Scientist: The target is a phage gp6-like head-tail connector protein from Sphingobacteriaceae.

Target sequence: MTTKEILKLYKIEMIIEQVNGYKIKNFIGGGDMEPFFSLAYATADTVDEDVIPAIQHFLNGNIPPIDPDLGGIGALATIYSDAVRFHNPYNGEIEQTIPLEHFKIIALAWRDFLLH

Starting minibinder: QKFGLDTRRSRSFLRYFVIYSAVFVHVLPPDEFKELVKELLEAVLGKPVSEEDIQEFFEEFLELAKAGDNMAMAELVEEFIEKHQQ

Colleague: Every structure and binding effect here is computed rather than measured.

Scientist: The starting binder is our template. Say whether giving it tyrosine in place of Arg11 and leucine in place of Glu75 raises predicted binding.

Colleague: It doesn't; it lowers it. Arg11, in the binder's first helix, forms salt bridges with target Asp32 and Glu95, hydrogen-bonds to Gly74's backbone and rests against Pro89. Glu75, in the fourth helix, only grazes target Ile73. The variant has no reliable pose, perhaps because tyrosine lacks the positive charge.

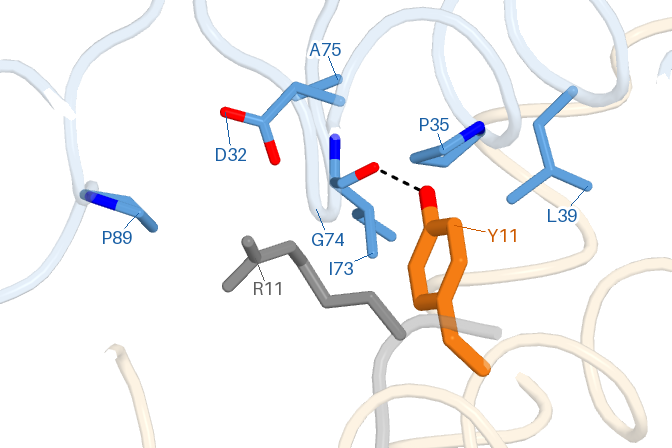
Tyrosine in place of Arg11 near target Asp32 and Pro89, with the old side chain gray, the new orange and target residues blue. Here and below, any dashes link polar atoms that lie close in one sampled model; the description keeps to bonds found in a majority of the models.

Scientist: Could you check whether phenylalanine in place of Leu5 and serine in place of Arg11 give the target a stronger partner?

Colleague: No, a weaker one is predicted, with no trustworthy placement. Leu5, in the binder's opening loop, lies against target Tyr90. Either substitution could matter, but serine is short and neutral, ill suited to bridging acids.

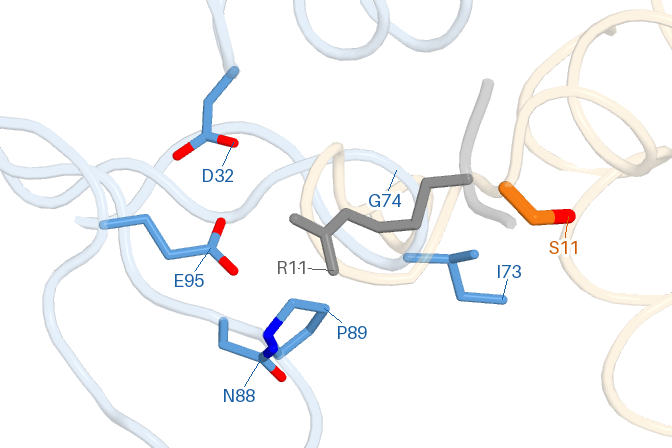
Serine in place of Arg11, overlaid on the template's pose, near target Asp32 and Glu95.

Scientist: Should I expect tyrosine in place of Arg8 and valine in place of Arg11 to boost binding?

Colleague: No, expect a decline. Arg8, also in the first helix, pairs with target Asp32, touches Gly31 and hydrogen-bonds to Glu95's backbone. This acidic patch loses both arginines, which may explain why the pose becomes uncertain.

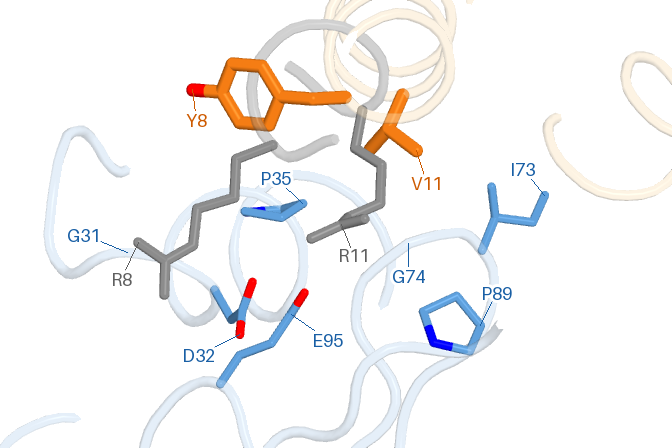
Tyrosine in place of Arg8 and valine in place of Arg11, near target Asp32 and Glu95.

Scientist: Say whether threonine in place of Arg11 and tryptophan in place of His26 raise binding.

Colleague: They lower it, by prediction, leaving no dependable pose. His26, far along the first helix, leans on target Tyr22. Tryptophan might crowd it, but the missing arginine is again a suspect.

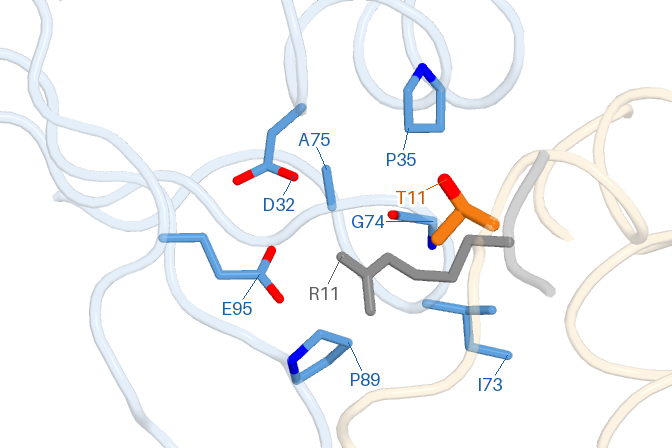
Threonine in place of Arg11, overlaid on the template's pose, near target Asp32 and Glu95.

Scientist: Do histidine in place of Arg11 and threonine in place of Ile19 make a stronger partner?

Colleague: No, a weaker one is predicted, again without a clear pose. Ile19, midway along the first helix, only brushes target Ile24, Asn26 and Ser38. Histidine, shorter and mostly uncharged, is probably a poor stand-in for arginine.

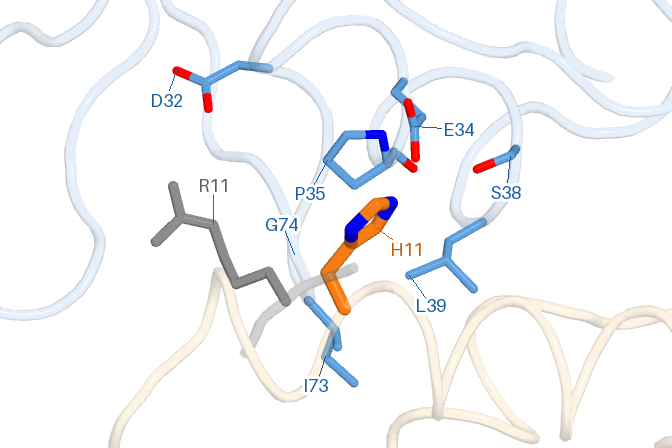
Histidine in place of Arg11, near target Asp32 and Gly74.

Scientist: Should I expect a boost from glycine in place of Asp6 and valine in place of Arg15?

Colleague: Yes, expect a large one, and this becomes the template. Arg15, in the first helix, has a salt bridge to target Glu34 and hydrogen bonds to Asn26, Ser38 and Phe27's backbone. Valine gives these up but stays against Pro35, Ser38 and Leu39, a largely nonpolar surface that may prefer a compact hydrophobic group to a buried charge. In the loop, Gly6 keeps the backbone hydrogen bond to target Asn88 but loses Tyr90, while binder Leu5 gains target Ile73. Neither substitution can take sole credit.

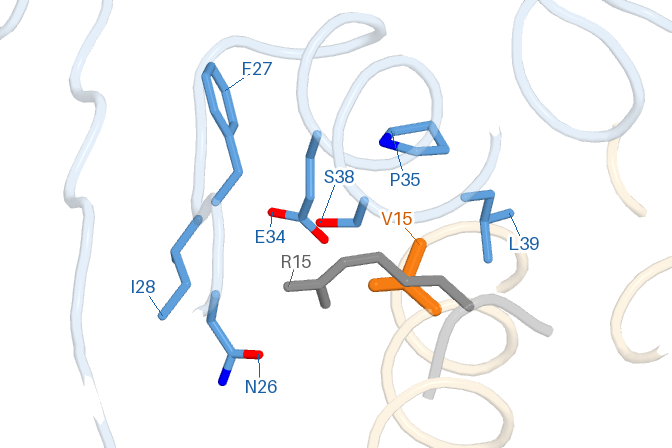
Valine in place of Arg15, near target Glu34, Pro35, Ser38 and Leu39.

Scientist: Say whether glutamate in place of His26 and serine in place of Glu75 raise binding.

Colleague: They don't; predicted binding falls, so the template stays. Glutamate loses histidine's hold on target Tyr22, and serine scarcely reaches target Ile73, which Glu75 now lies against. Both changes plausibly cost packing.

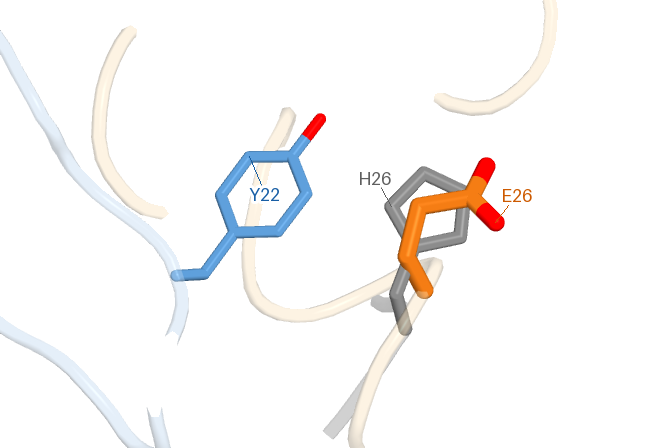
Glutamate in place of His26, beside target Tyr22.

Scientist: Could you check whether methionine in place of Leu14 and isoleucine in place of Tyr20 make a stronger partner?

Colleague: A weaker one, as modelled. Both sit in the first helix, and position 14 only skims target Leu39 either way. Tyr20 hydrogen-bonds to target Glu17 and touches Ile24, whereas isoleucine, lacking a hydroxyl, holds no lasting contact. That seems the likelier cause.

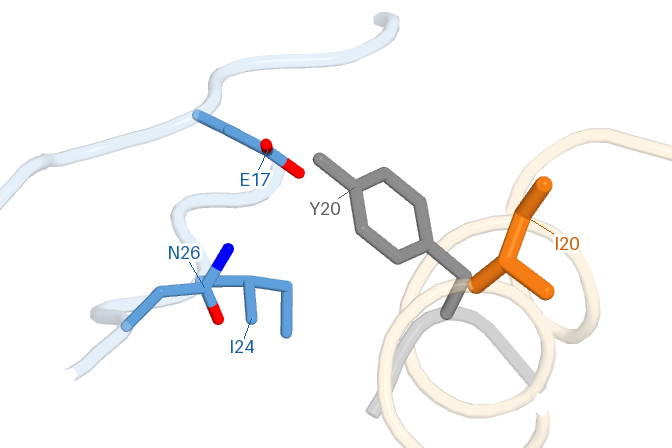
Isoleucine in place of Tyr20, near target Glu17 and Ile24.

Scientist: Should I expect methionine in place of Leu5 and lysine in place of Arg8 to boost binding?

Colleague: No, expect a decline. Methionine touches target Tyr90 instead of Ile73. Lysine keeps the charge yet loses target Asp32 and Gly31, suggesting that arginine's reach and forked tip matter.

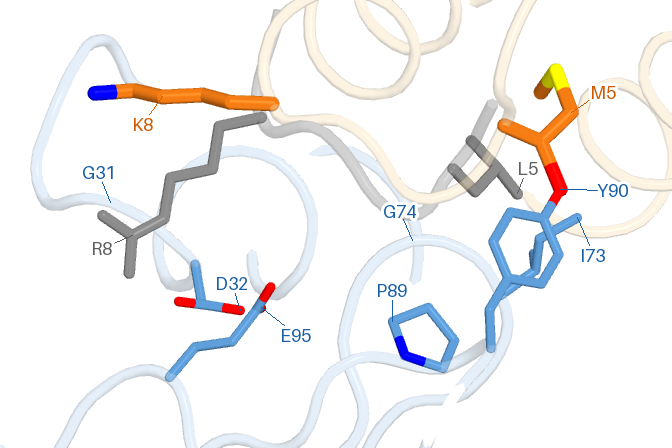
Methionine in place of Leu5 and lysine in place of Arg8, near target Asp32, Ile73 and Tyr90.

Scientist: Say whether serine in place of both Asn70 and Glu75 raises binding.

Colleague: It sharply lowers predicted binding. Asn70, in the fourth helix, hydrogen-bonds to target Ser38's backbone and sits against Leu39. The serines lose that bond and hardly reach target Leu39 and Ile73, while binder Ala74 also slips off Leu39. The helix's grip seems to loosen, despite new contacts elsewhere.

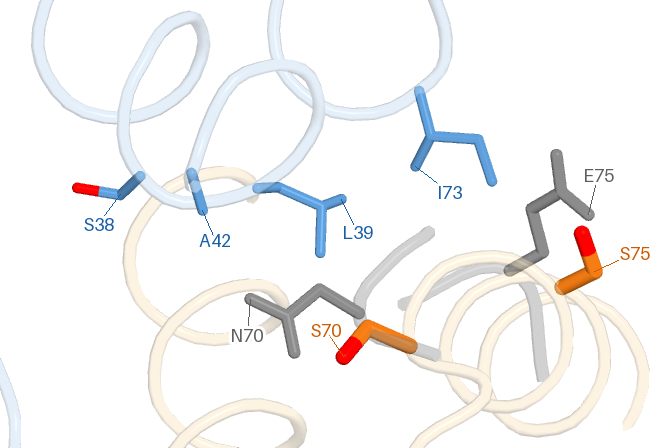
Serine in place of Asn70 and Glu75, near target Ser38, Leu39 and Ile73.

Scientist: Do proline in place of Leu5 and glutamine in place of Ala74 give a stronger partner?

Colleague: No, a much weaker one is predicted, with no credible pose. Glutamine may not fit where alanine meets target Leu39, and proline may bend the loop away from target Ile73.

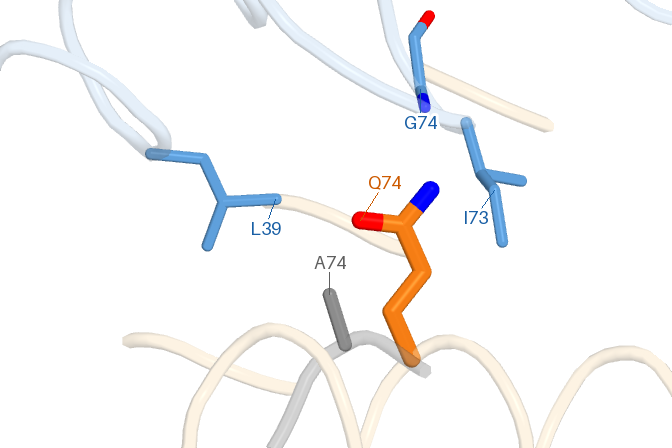
Glutamine in place of Ala74, near target Leu39 and Ile73.

Scientist: Should I expect a boost from tyrosine in place of Arg11, now with aspartate in place of Glu82?

Colleague: No, expect a steep decline and an uncertain pose. Glu82, in the fourth helix, only grazes target Tyr90, so suspicion falls on losing Arg11's salt bridges.

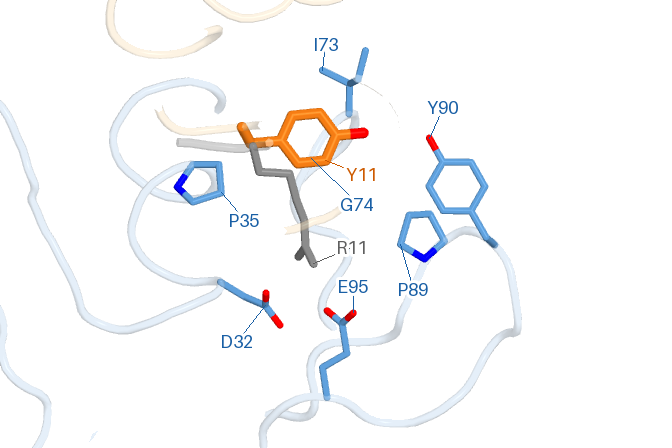
Tyrosine in place of Arg11, near target Asp32, Pro89 and Glu95.

Scientist: Say whether asparagine in place of Gly4 and glutamine in place of Met71 raise predicted binding.

Colleague: They do, and both enter the template. In the loop, Asn4 settles against target Tyr90, which glycine hardly reaches. In the fourth helix, Met71 touches target Leu39, Ala40, Gly72 and Ile73. Glutamine keeps Gly72, and its backbone hydrogen-bonds to Leu39's backbone, possibly reflecting a better-seated helix. Either change could be responsible.

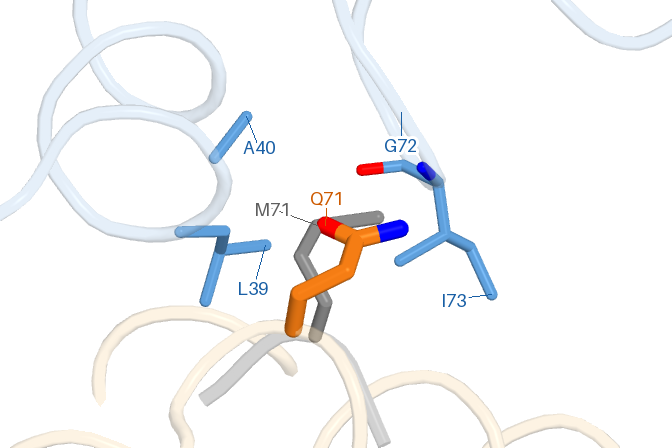
Glutamine in place of Met71, near target Leu39, Ala40 and Gly72.

Scientist: Could you check whether isoleucine in place of both Leu5 and Val23 makes a stronger partner?

Colleague: Yes, a stronger one is predicted, and it becomes the template. Ile5 keeps target Ile73 and Pro89 and adds Tyr90, which binder Asn4 releases. Ile23, in the first helix, keeps target Val19 and Ile24 and trades Tyr22 for Glu17. Binder Ile19 also gains target Glu17 and Asn26. Snugger nonpolar packing may explain the pair's gain.

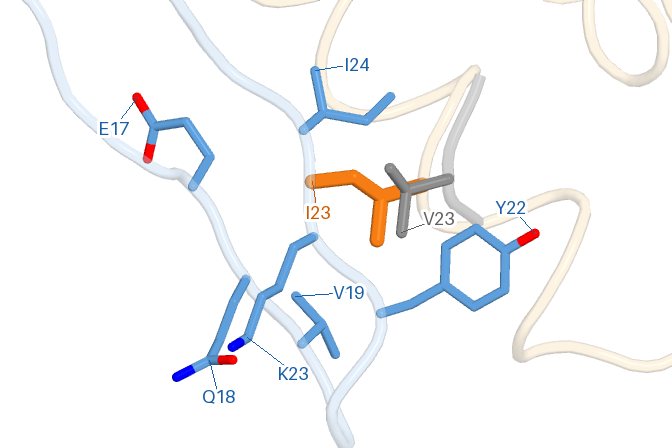
Isoleucine in place of Val23, near target Glu17, Val19 and Ile24.

Scientist: Should I expect asparagine in place of Tyr16 and methionine in place of Phe24 to boost binding?

Colleague: No, expect about the same, so the template stands. In the first helix, Tyr16 only brushes target Asn26 and Ile28, leaving asparagine little to lose, and methionine covers target Val19 as phenylalanine does. Binder Tyr20's hydrogen bond to target Glu17 disappears without apparent cost, so it may be dispensable.

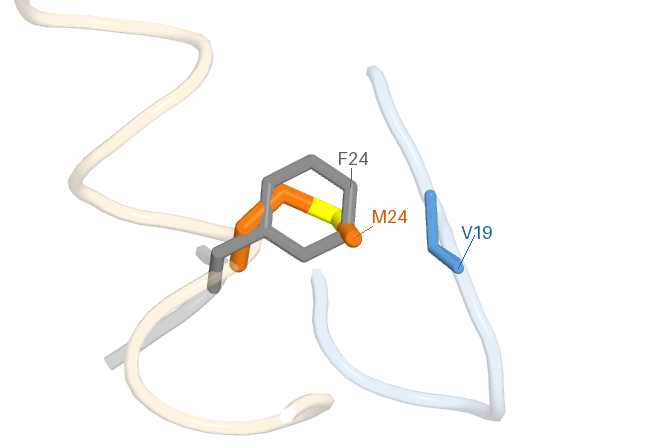
Methionine in place of Phe24, beside target Val19.

Scientist: Say whether valine in place of Ile5 and lysine in place of Ile23 raise binding.

Colleague: They greatly lower it, by prediction, and the pose is unresolved. Lysine would bring charge against nonpolar target Val19 and Ile24, while valine may fall short of target Ile73, Pro89 and Tyr90.

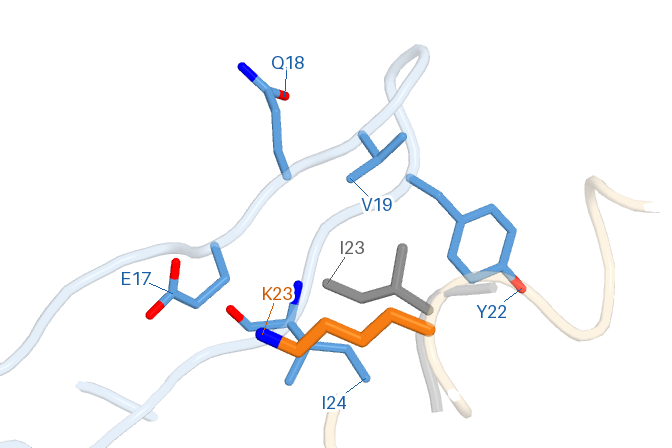
Lysine in place of Ile23, overlaid on the template's pose, near target Val19 and Ile24.

Scientist: Do lysine in place of Tyr20 and tyrosine in place of Ile23 give a stronger partner?

Colleague: No, a far weaker one is predicted. Lysine could in principle pair with target Glu17, as Tyr20 does through its hydroxyl, but no convincing pose emerges. Tyrosine may be too bulky for Ile23's spot on the target's strands.

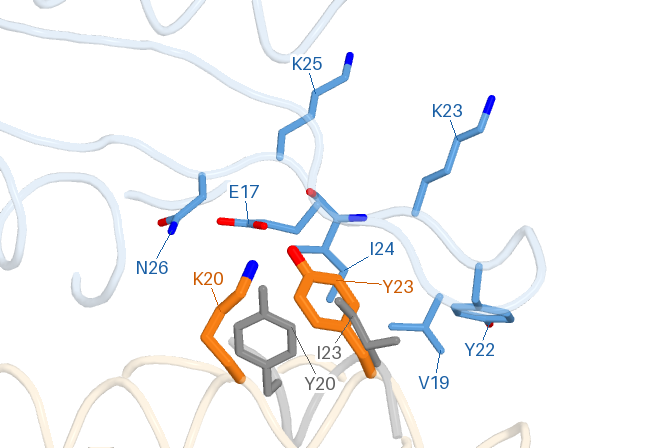
Lysine in place of Tyr20 and tyrosine in place of Ile23, overlaid on the template's pose, near target Glu17, Val19 and Ile24.

Scientist: Should I expect phenylalanine in place of Ala74 and methionine in place of Glu75 to boost binding?

Colleague: No, expect a large drop, with no dependable pose. The originals meet target Leu39 and Ile73, respectively. As with glutamine, position 74 may lack room, though methionine could contribute.

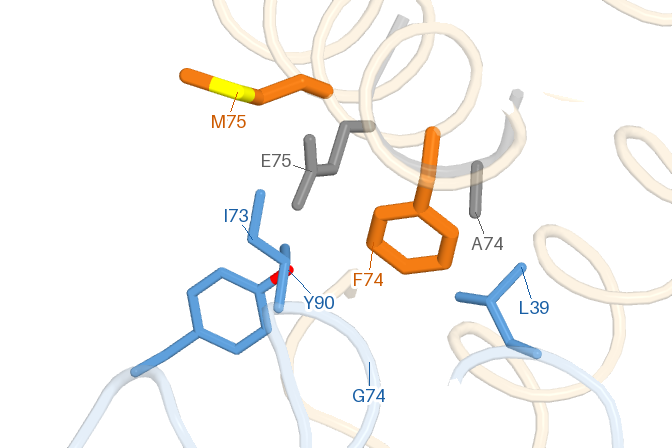
Phenylalanine in place of Ala74 and methionine in place of Glu75, near target Leu39 and Ile73.

Scientist: Say whether tyrosine in place of Ile19 and tryptophan in place of Asn70 raise binding.

Colleague: They don't; predicted binding falls steeply and the pose is uncertain. Ile19 fits against target Glu17, Ile24 and Asn26, and Asn70 bonds to target Ser38's backbone. Large rings may overcrowd either site.

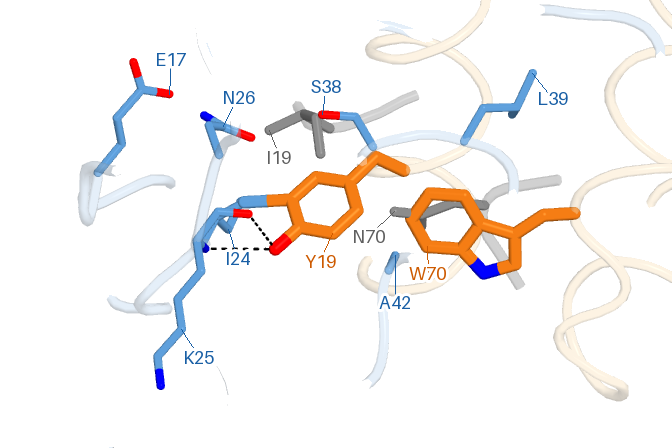
Tyrosine in place of Ile19 and tryptophan in place of Asn70, near target Ile24, Asn26, Ser38 and Leu39.

Scientist: Which design is best overall?

Colleague: The template carrying Asn4, Ile5, Gly6, Val15, Ile23 and Gln71. It has a confidently modelled interface and is predicted to bind far better than the start.

Its sequence: QKFNIGTRRSRSFLVYFVIYSAIFVHVLPPDEFKELVKELLEAVLGKPVSEEDIQEFFEEFLELAKAGDNQAMAELVEEFIEKHQQ

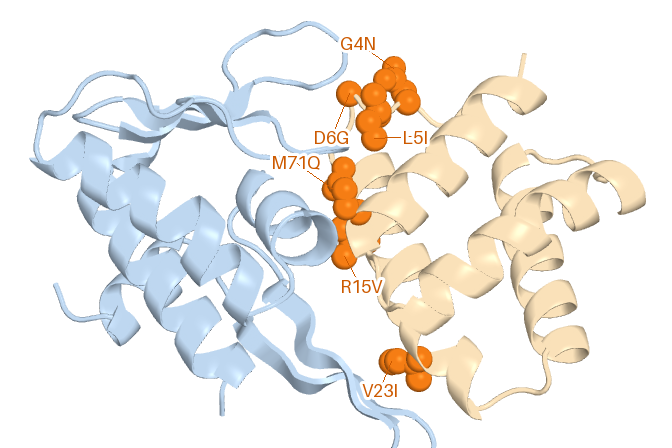
The whole final complex, with the target pale blue, the binder pale orange and side chains differing from the start as orange spheres.

Scientist: What does this target want from a binder?

Colleague: Substitutions come in pairs at every step, so individual preferences are inferences. The predictions favor arginines at binder positions 8 and 11, facing the target's acidic Asp32 and Glu95. They favor aliphatic side chains elsewhere: Ile5 against target Ile73, Pro89 and Tyr90, Val15 against Pro35 and Leu39, and Ile19 and Ile23 on the strands around Ile24. Binder Tyr20 and His26 suit target Glu17 and Tyr22, while position 24 appears to accept phenylalanine or methionine.

They also favor backbone anchors, from binder Gly6, Asn70 and Gln71 to target Asn88, Ser38 and Leu39, respectively, with little Ala74 beside target Leu39 and Glu75 reaching Ile73. They argue against replacing either arginine, shortening 70 and 75, putting charge at 23, or adding bulk at 19, 23, 70 or 74.